# Mutating a nanobody against an SRPBCC family protein

The target was an SRPBCC family protein from Bacteroidota, possibly a single domain of it. The binding site lay mostly on β-strands, with adjoining loops.

Target sequence: MEKFTSKITRAKCPAQLIYNRFESLEGLSSILHHEKIDHVEASRDECQIAVKGIGPIGVKVDAREPFKTLKYTSTNGKPIAFTVWLQLVEVSSQDTRIRLTLHADIPLVLRFMLKKKLQSGLDQAADQIASAFSF

Starting nanobody: QVQLQESGGGLVQAGGSLRLSCAASGTIGNVKVEGWYRQAPGKQREWVAGIFRSGKLNYADFVKGRFTISRDNAKNTVFLQMNSLKPEDTAVYYCNRQYYLNGRSLTPWGKGTQVTVSS

Predicted complex (target, then binder):
């Protein structure tokens, strides 16, 4: 099990605004911009992401801790099983800190190639979330 | 629970065609994705084609228009029409489904059907 933690980013808004945007997986599709993503189908609790060369990746919301944490987990285990946490700490109504944590069961043959890509992708996602709530 | 049964595999000459079937039985659930993977000897199982709940079709790049996925909802069966077969298409073909039943995500696999393409 490989573990990744994003840099901490911040948004000038209450945690509730961020949480309410992402507690439904429909909000996730607005962040997923990649040339290898062919299709996204999402509902409140579940989504399927079609990735070139890999096929569908299923994700569900596994736990909701209002305004603090959202936990997402893979549903089909292909190509890897993973869990993602969106973690929010409200310092003030105009200062919410954002961190993403990823646990992934990466096959040995893929570890060297994927570690840097997953770390940078996680950091970029944290930036994108913070940027979406900058006024 | 859903059980999946593949059929339609066999031996065929290069350039030939086969039609694979995947019949599903058991408890009806909320199906999100269904489709086909394949695994050649010594290789990892790889995505071939699928149907999302919306009806959107998705194909791996190596298919290049040679395969067509379809479904018959009345028979709860998914088909893979495989045309212009090549020796490199030789593999065990597995159907797979992702669905929800009673709030749980389930991803059953079939037992697979052998496809062998001779040159």

The target's strands presented acidic Asp38, Glu41 and Glu46, polar His39 and Gln48, and nonpolar Ala50 and Pro56. Its loops added Lys52, Thr75, Asn76 and Lys78.

Every structure and outcome here was computed, not measured. Numbering is sequential along each chain rather than by an antibody scheme. Each mutant was built on and compared with the baseline, the best design so far.

## 1. V31L

Against the baseline, the V31L mutant lost on predicted affinity. Val31, in the binder's CDR1 loop, had no steady target contact, and the larger leucine gave no reliable bound model, so contacts could not explain the loss.

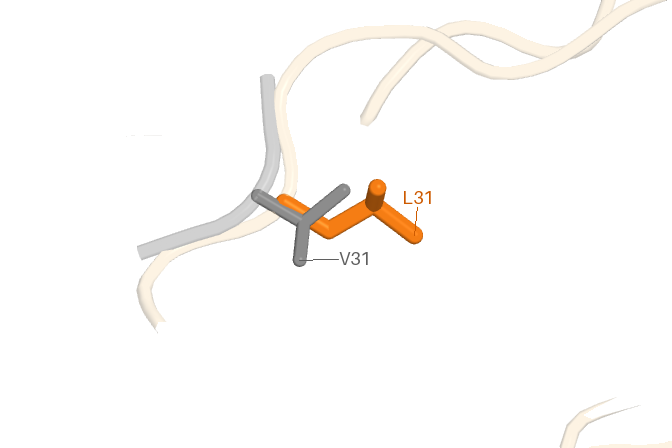
V31L, with no target residue near enough to draw; close-ups show old side chains in gray, new ones in orange and target residues in blue. The close-ups each come from a single predicted structure, whose polar contacts are dashed; the description keeps to bonds found in a majority of the models.

## 2. Y100G

Predicted binding by Y100G trailed that of the baseline. In CDR3, Tyr100 had rested against the target's Glu46, but the mutant could not be placed confidently. Glycine frees the backbone as well as removing the side chain, which may have left the loop too flexible.

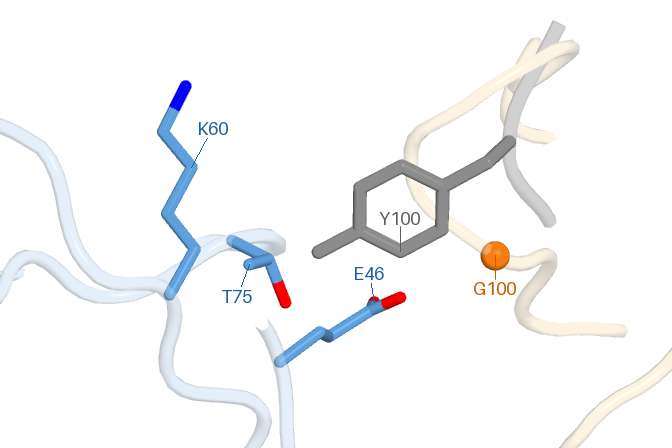
Y100G with target Glu46, Lys60 and Thr75.

## 3. Y100S

The binder bearing Y100S was predicted to engage the target about as tightly as the baseline, and was not kept. Ser100 made no lasting contact, and binder Lys32 stopped packing against target Glu46. In exchange, binder Ser105 hydrogen-bonded to that glutamate and binder Gln98 reached target Asn76. The aromatic ring thus seemed dispensable in this background.

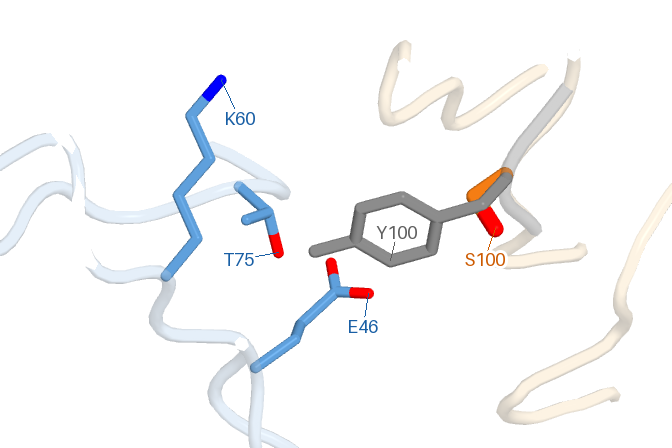
Y100S with target Glu46, Lys60 and Thr75.

## 4. S54N

Introducing S54N lowered predicted binding. Ser54, in CDR2, had hydrogen-bonded to target Glu41 through both backbone and side chain, and the mutant yielded no dependable complex. Asparagine is also polar, but its longer reach may not have suited that close geometry.

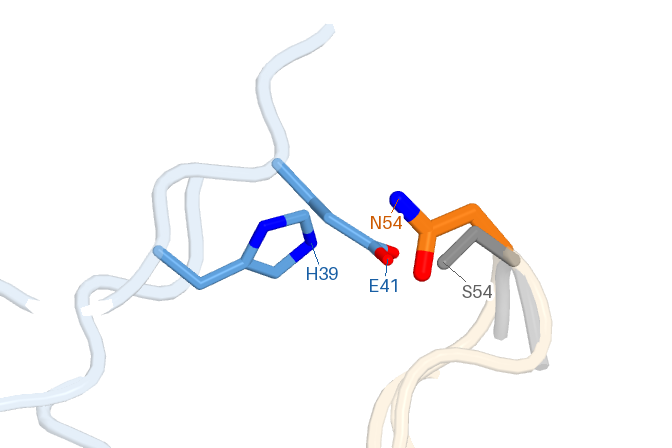
S54N laid onto the earlier pose, with target His39 and Glu41.

## 5. V33T+F52Y+S54K+Q98N

V33T+F52Y+S54K+Q98N was predicted to bind more loosely than the baseline. Binder Val33 and Phe52 had both lain against target Gln48 and Pro56, while Ser54 bonded to target Glu41 and Gln98 to target Thr75. No trustworthy pose emerged. Adding hydroxyls to a packed surface might have hurt, but no mutation could be singled out.

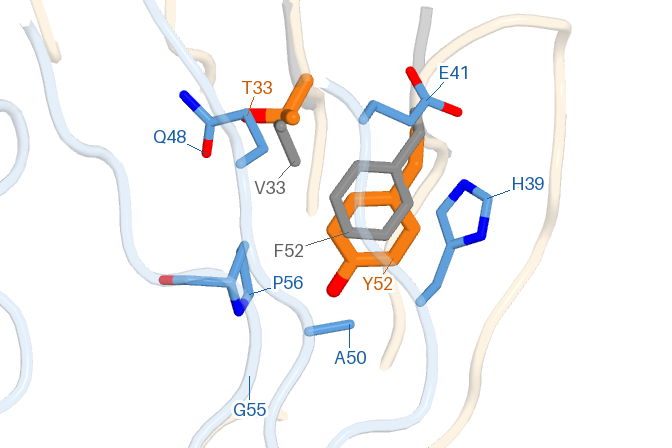
F52Y and V33T laid onto the earlier pose, with target His39, Glu41, Gln48, Ala50 and Pro56.

## 6. N58V

Against the baseline, N58V won on predicted affinity by a wide margin and was carried forward. In CDR2, Asn58 had hydrogen-bonded to target Asp38, whereas valine packed against both that residue and target Ala50. Binder Asp61 also gained a salt bridge to target Lys52, while framework Trp47 lost touch with target Ile54.

A surface hydrogen bond competes with water and often earns little, so covering alanine's methyl group with a nonpolar side chain was plausibly the better trade.

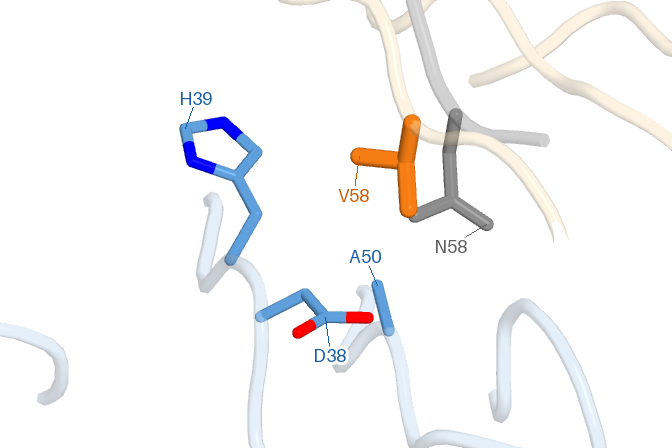
N58V with target Asp38, His39 and Ala50.

## 7. G29S+K32S+V58T+Y100R

Modelled binding by G29S+K32S+V58T+Y100R fell short of the new baseline. The salt bridge to target Glu46 passed from binder Lys32 to Arg100, Ser32 hydrogen-bonded to target Gln48, and binder position 29 stayed out of contact. Thr58 only grazed target Ala50, and the bridge to target Lys52 disappeared. Threonine is shaped like valine but polar, so it may have undone the preceding gain, though it was not tested alone.

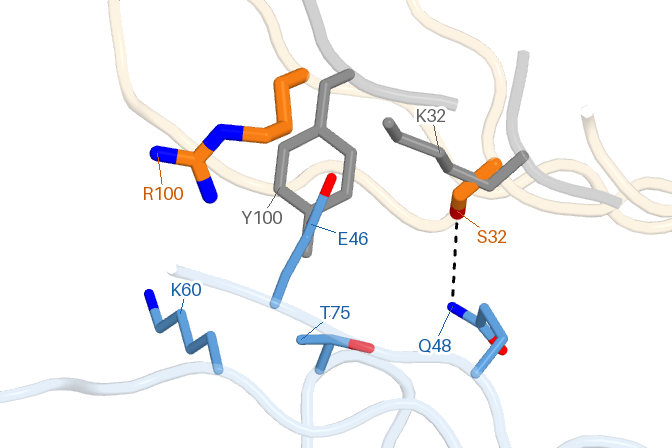
K32S and Y100R with target Glu46, Gln48, Lys60 and Thr75.

## 8. F52A+R53Y+S54H+Y100M

The binder bearing F52A+R53Y+S54H+Y100M was predicted to hold the target far less tightly than the baseline did. Its Phe52 had spanned target His39, Glu41, Gln48, Ala50 and Pro56, a surface alanine could hardly cover. However, binder Arg53 and Ser54, beside target Glu41, and Tyr100, beside target Glu46, changed too. Without a reliable pose, the cause remained open.

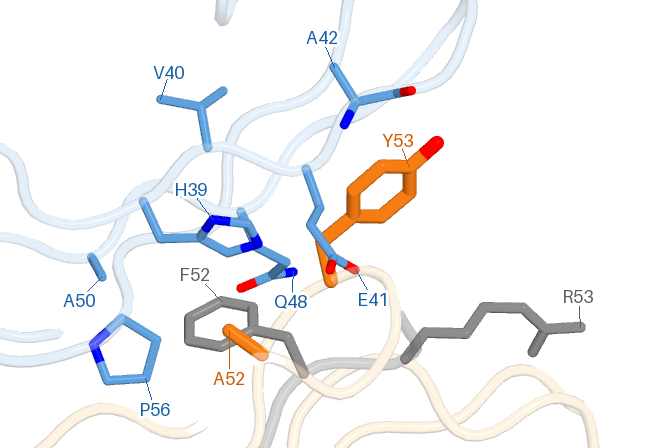
F52A and R53Y laid onto the earlier pose, with target His39, Glu41, Gln48, Ala50 and Pro56.

## 9. V33Q+F52M+S54T+S105A

Introducing V33Q+F52M+S54T+S105A sharply lowered predicted binding, and no convincing complex was found. Binder Ser105 had only brushed target Thr75. The likelier causes were a polar replacement for Val33 against target Pro56, loss of the binder's flat Phe52 ring, or an extra methyl beside target Glu41.

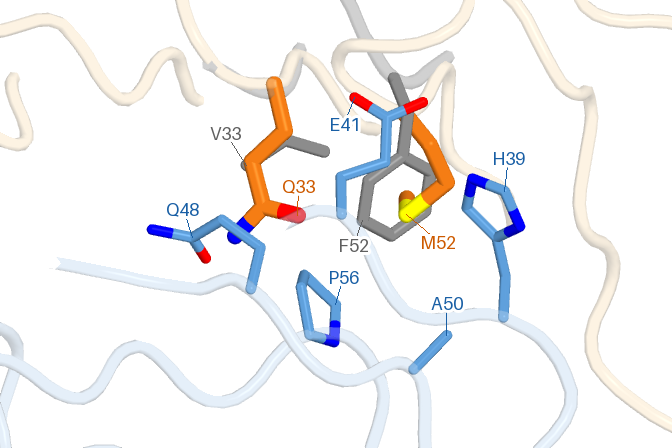
F52M and V33Q laid onto the earlier pose, with target His39, Glu41, Gln48, Ala50 and Pro56.

## 10. S54D

S54D came out far looser than the baseline in the prediction, with no well-defined pose. The binder's serine could donate a hydrogen bond to target Glu41. Aspartate's side chain normally cannot, and its negative charge probably repelled the glutamate as well.

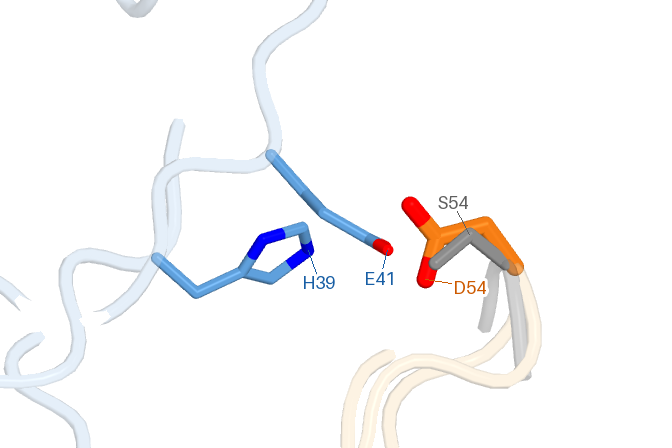
S54D laid onto the earlier pose, with target His39 and Glu41.

## 11. S105Q

Against the baseline, S105Q lost on computed affinity. Where binder Ser105 had scarcely reached target Thr75, glutamine packed against it and formed a hydrogen bond. These contacts did not explain the loss, a reminder that added contacts need not mean a better design.

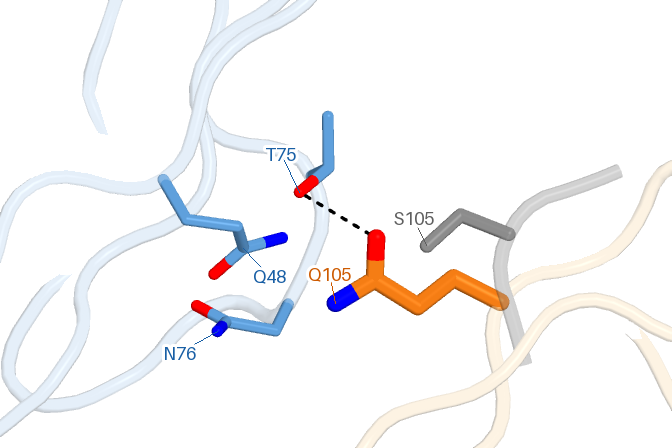
S105Q with target Gln48, Thr75 and Asn76.

## 12. R53S+Y100R+L101D+S105Y

Predicted binding by R53S+Y100R+L101D+S105Y trailed that of the baseline. Ser53 hydrogen-bonded to target Glu41, which arginine had only skimmed. Tyr105 lay across target Glu46, Lys60 and Thr75, bonding to the glutamate, and binder Trp47 regained target Ile54.

However, Arg100 kept little of tyrosine's contact with target Glu46, and binder position 101 stayed off the interface. An added aspartate facing an acidic site might have cost something, but the contacts gave no clear answer.

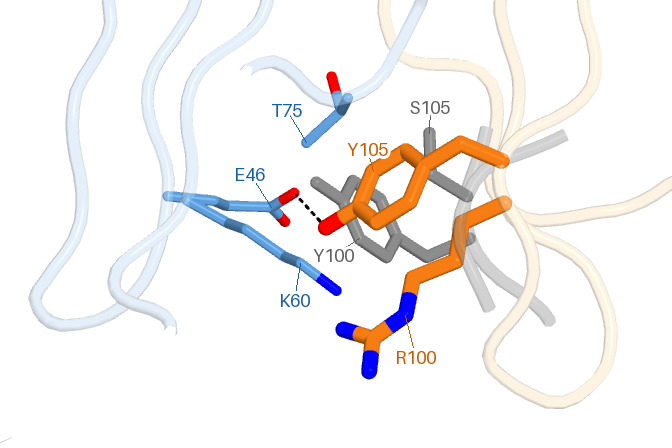
S105Y and Y100R with target Glu46, Lys60 and Thr75.

## 13. V31L+K32S+R53Y+T107D

The binder bearing V31L+K32S+R53Y+T107D was predicted to engage the target more tightly and became the baseline. Unlike valine, Leu31 nestled against target Glu41, Ala42 and Glu46, with a backbone hydrogen bond to target Gln48. Ser32 gave up lysine's contacts, including the salt bridge. Tyr53 made a backbone hydrogen bond to target Glu41, and Asp107 kept threonine's contact with target Asn76.

Elsewhere, binder Gln98 settled against target Pro56, bonding to its backbone and to target Lys78. Binder Phe52 left that proline, and the bridge to target Lys52 was lost.

Since V31L alone had hurt the starting design, context apparently mattered. Perhaps shortening binder Lys32 made room for leucine, but no mutant isolated that pairing.

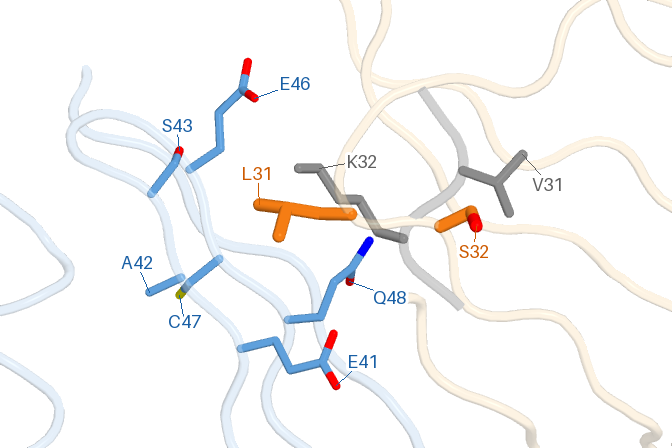
V31L and K32S, with the old binder laid onto the new pose, beside target Glu41, Ala42, Glu46 and Gln48.

## 14. Q98V

Introducing Q98V greatly lowered predicted binding. Binder Gln98 had hydrogen-bonded to target Gln48, Lys78 and the Pro56 backbone, whereas valine, shorter and lacking an amide, made only glancing contact with target Gln48 and Asn76. Binder Leu31 also lost its packing. Gains by Phe52 at target Pro56 and Tyr100 at target Glu46 evidently did not compensate.

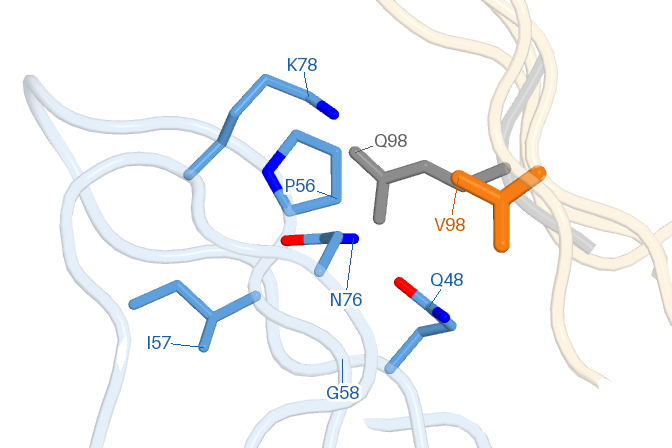
Q98V with target Gln48, Pro56, Asn76 and Lys78.

## 15. L31Y

L31Y was modelled as much looser than the baseline. Tyrosine kept none of leucine's contacts, perhaps because the rigid ring did not fit, and binder Gln98 lost its links to target Pro56 and Lys78. New contacts from binder Ser32 to target Gln48 and binder Tyr37 to target Lys78 suggested a shifted pose.

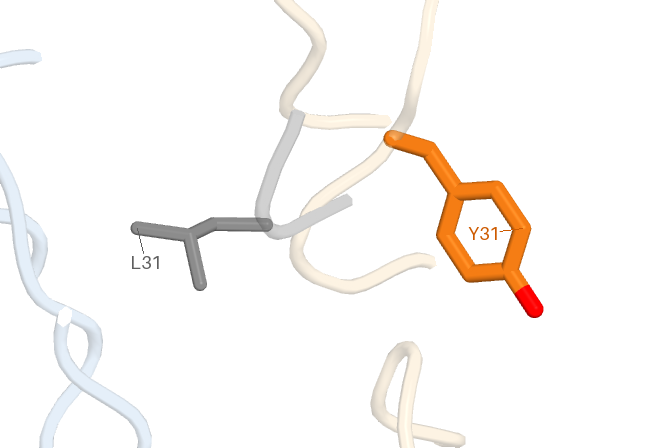
L31Y, with the old binder laid onto the new pose and no target residue near enough to draw.

## 16. L31I

Against the baseline, L31I lost heavily on predicted affinity. Ile31 made no stable contact, and binder Gln98 again released target Pro56 and Lys78, bonding to target Thr75 while binder Phe52 returned to the proline. Isoleucine matches leucine in size but branches nearer the backbone, so shape seemed to matter beyond hydrophobicity.

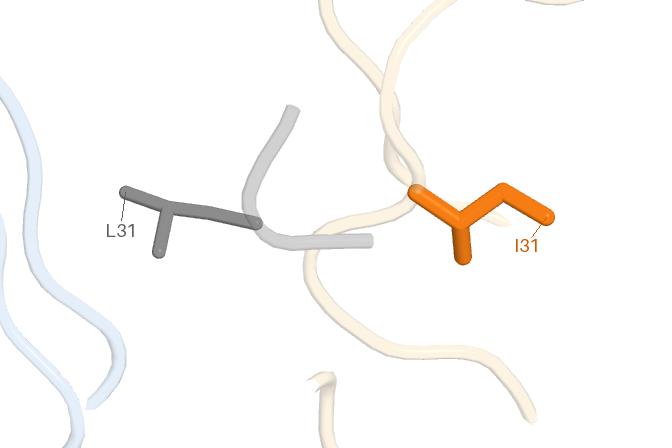
L31I, with the old binder laid onto the new pose and no target residue near enough to draw.

## 17. V33H+Q98M+S105T+D107T

Computed binding by V33H+Q98M+S105T+D107T fell far behind the baseline, with no credible bound arrangement. Methionine could not have reproduced binder Gln98's hydrogen bonds, and histidine may have crowded target Gln48 and Pro56 where valine had fitted. The mutations beside target Thr75 and Asn76 could also have contributed.

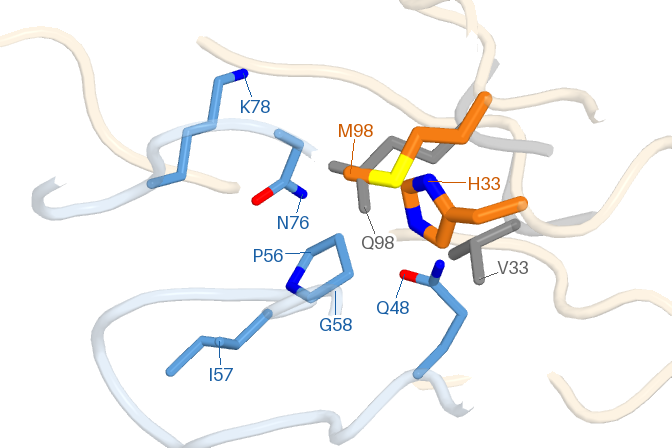
Q98M and V33H with target Gln48, Pro56, Asn76 and Lys78.

## 18. Y53S+Q98E+S105N+D107G

The binder bearing Y53S+Q98E+S105N+D107G was predicted to engage the target far less tightly than the baseline, and its placement was uncertain. Glutamate resembles glutamine but lacks the donor needed for the target's Pro56 backbone. That was only one candidate cause, since binder residues contacting target Glu41, Thr75 and Asn76 also changed.

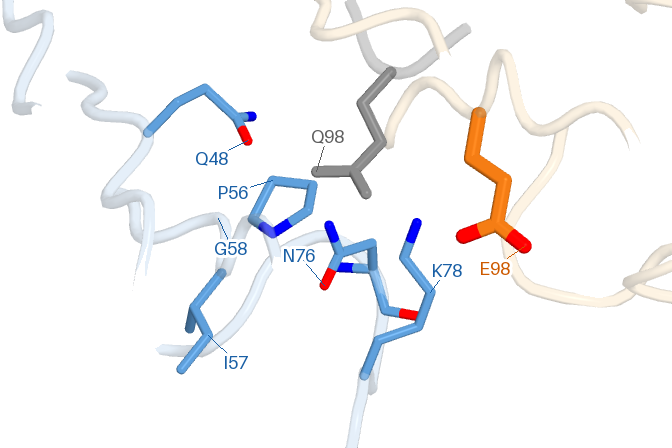
Q98E with target Gln48, Pro56, Asn76 and Lys78.

## What this target wanted from a binder

The best design combined mutants 6 and 13, giving V31L+K32S+R53Y+N58V+T107D. Its predicted binding was far better than that of the starting nanobody, and its interface was modelled with moderate confidence.

Final sequence: QVQLQESGGGLVQAGGSLRLSCAASGTIGNLSVEGWYRQAPGKQREWVAGIFYSGKLVYADFVKGRFTISRDNAKNTVFLQMNSLKPEDTAVYYCNRQYYLNGRSLDPWGKGTQVTVSS

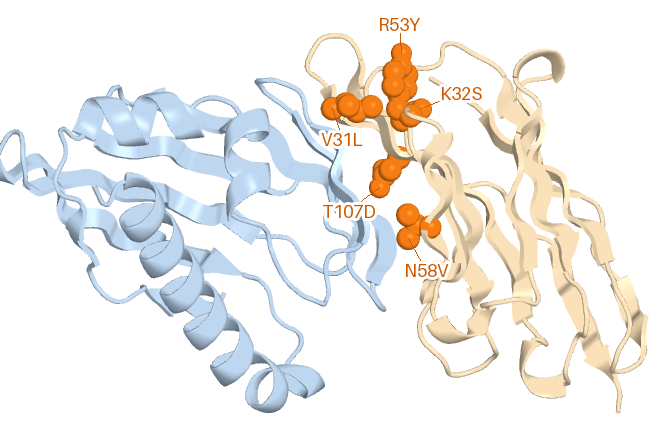
The final complex, with the target pale blue, the binder pale orange and side chains that differ from the start as orange spheres.

The predictions favored well-fitted nonpolar side chains on this largely polar site: valine at binder position 58 against target Asp38 and Ala50, and, in the final background, leucine at 31 against target Glu41, Ala42 and Glu46. Binder Val33, Trp47 and Phe52 supplied further packing, although none was mutated alone. Binder Tyr100 ended with broad contacts around target Glu46, Gln48 and Thr75, but was not retested in that setting.

They also favored precisely placed, neutral hydrogen-bonding groups: a small serine at binder position 54 for target Glu41, and glutamine at 98 for target Gln48, Pro56 and Lys78. On the binder, they argued against aspartate or asparagine at 54, valine at 98, isoleucine or tyrosine at 31, glycine at 100 and glutamine at 105.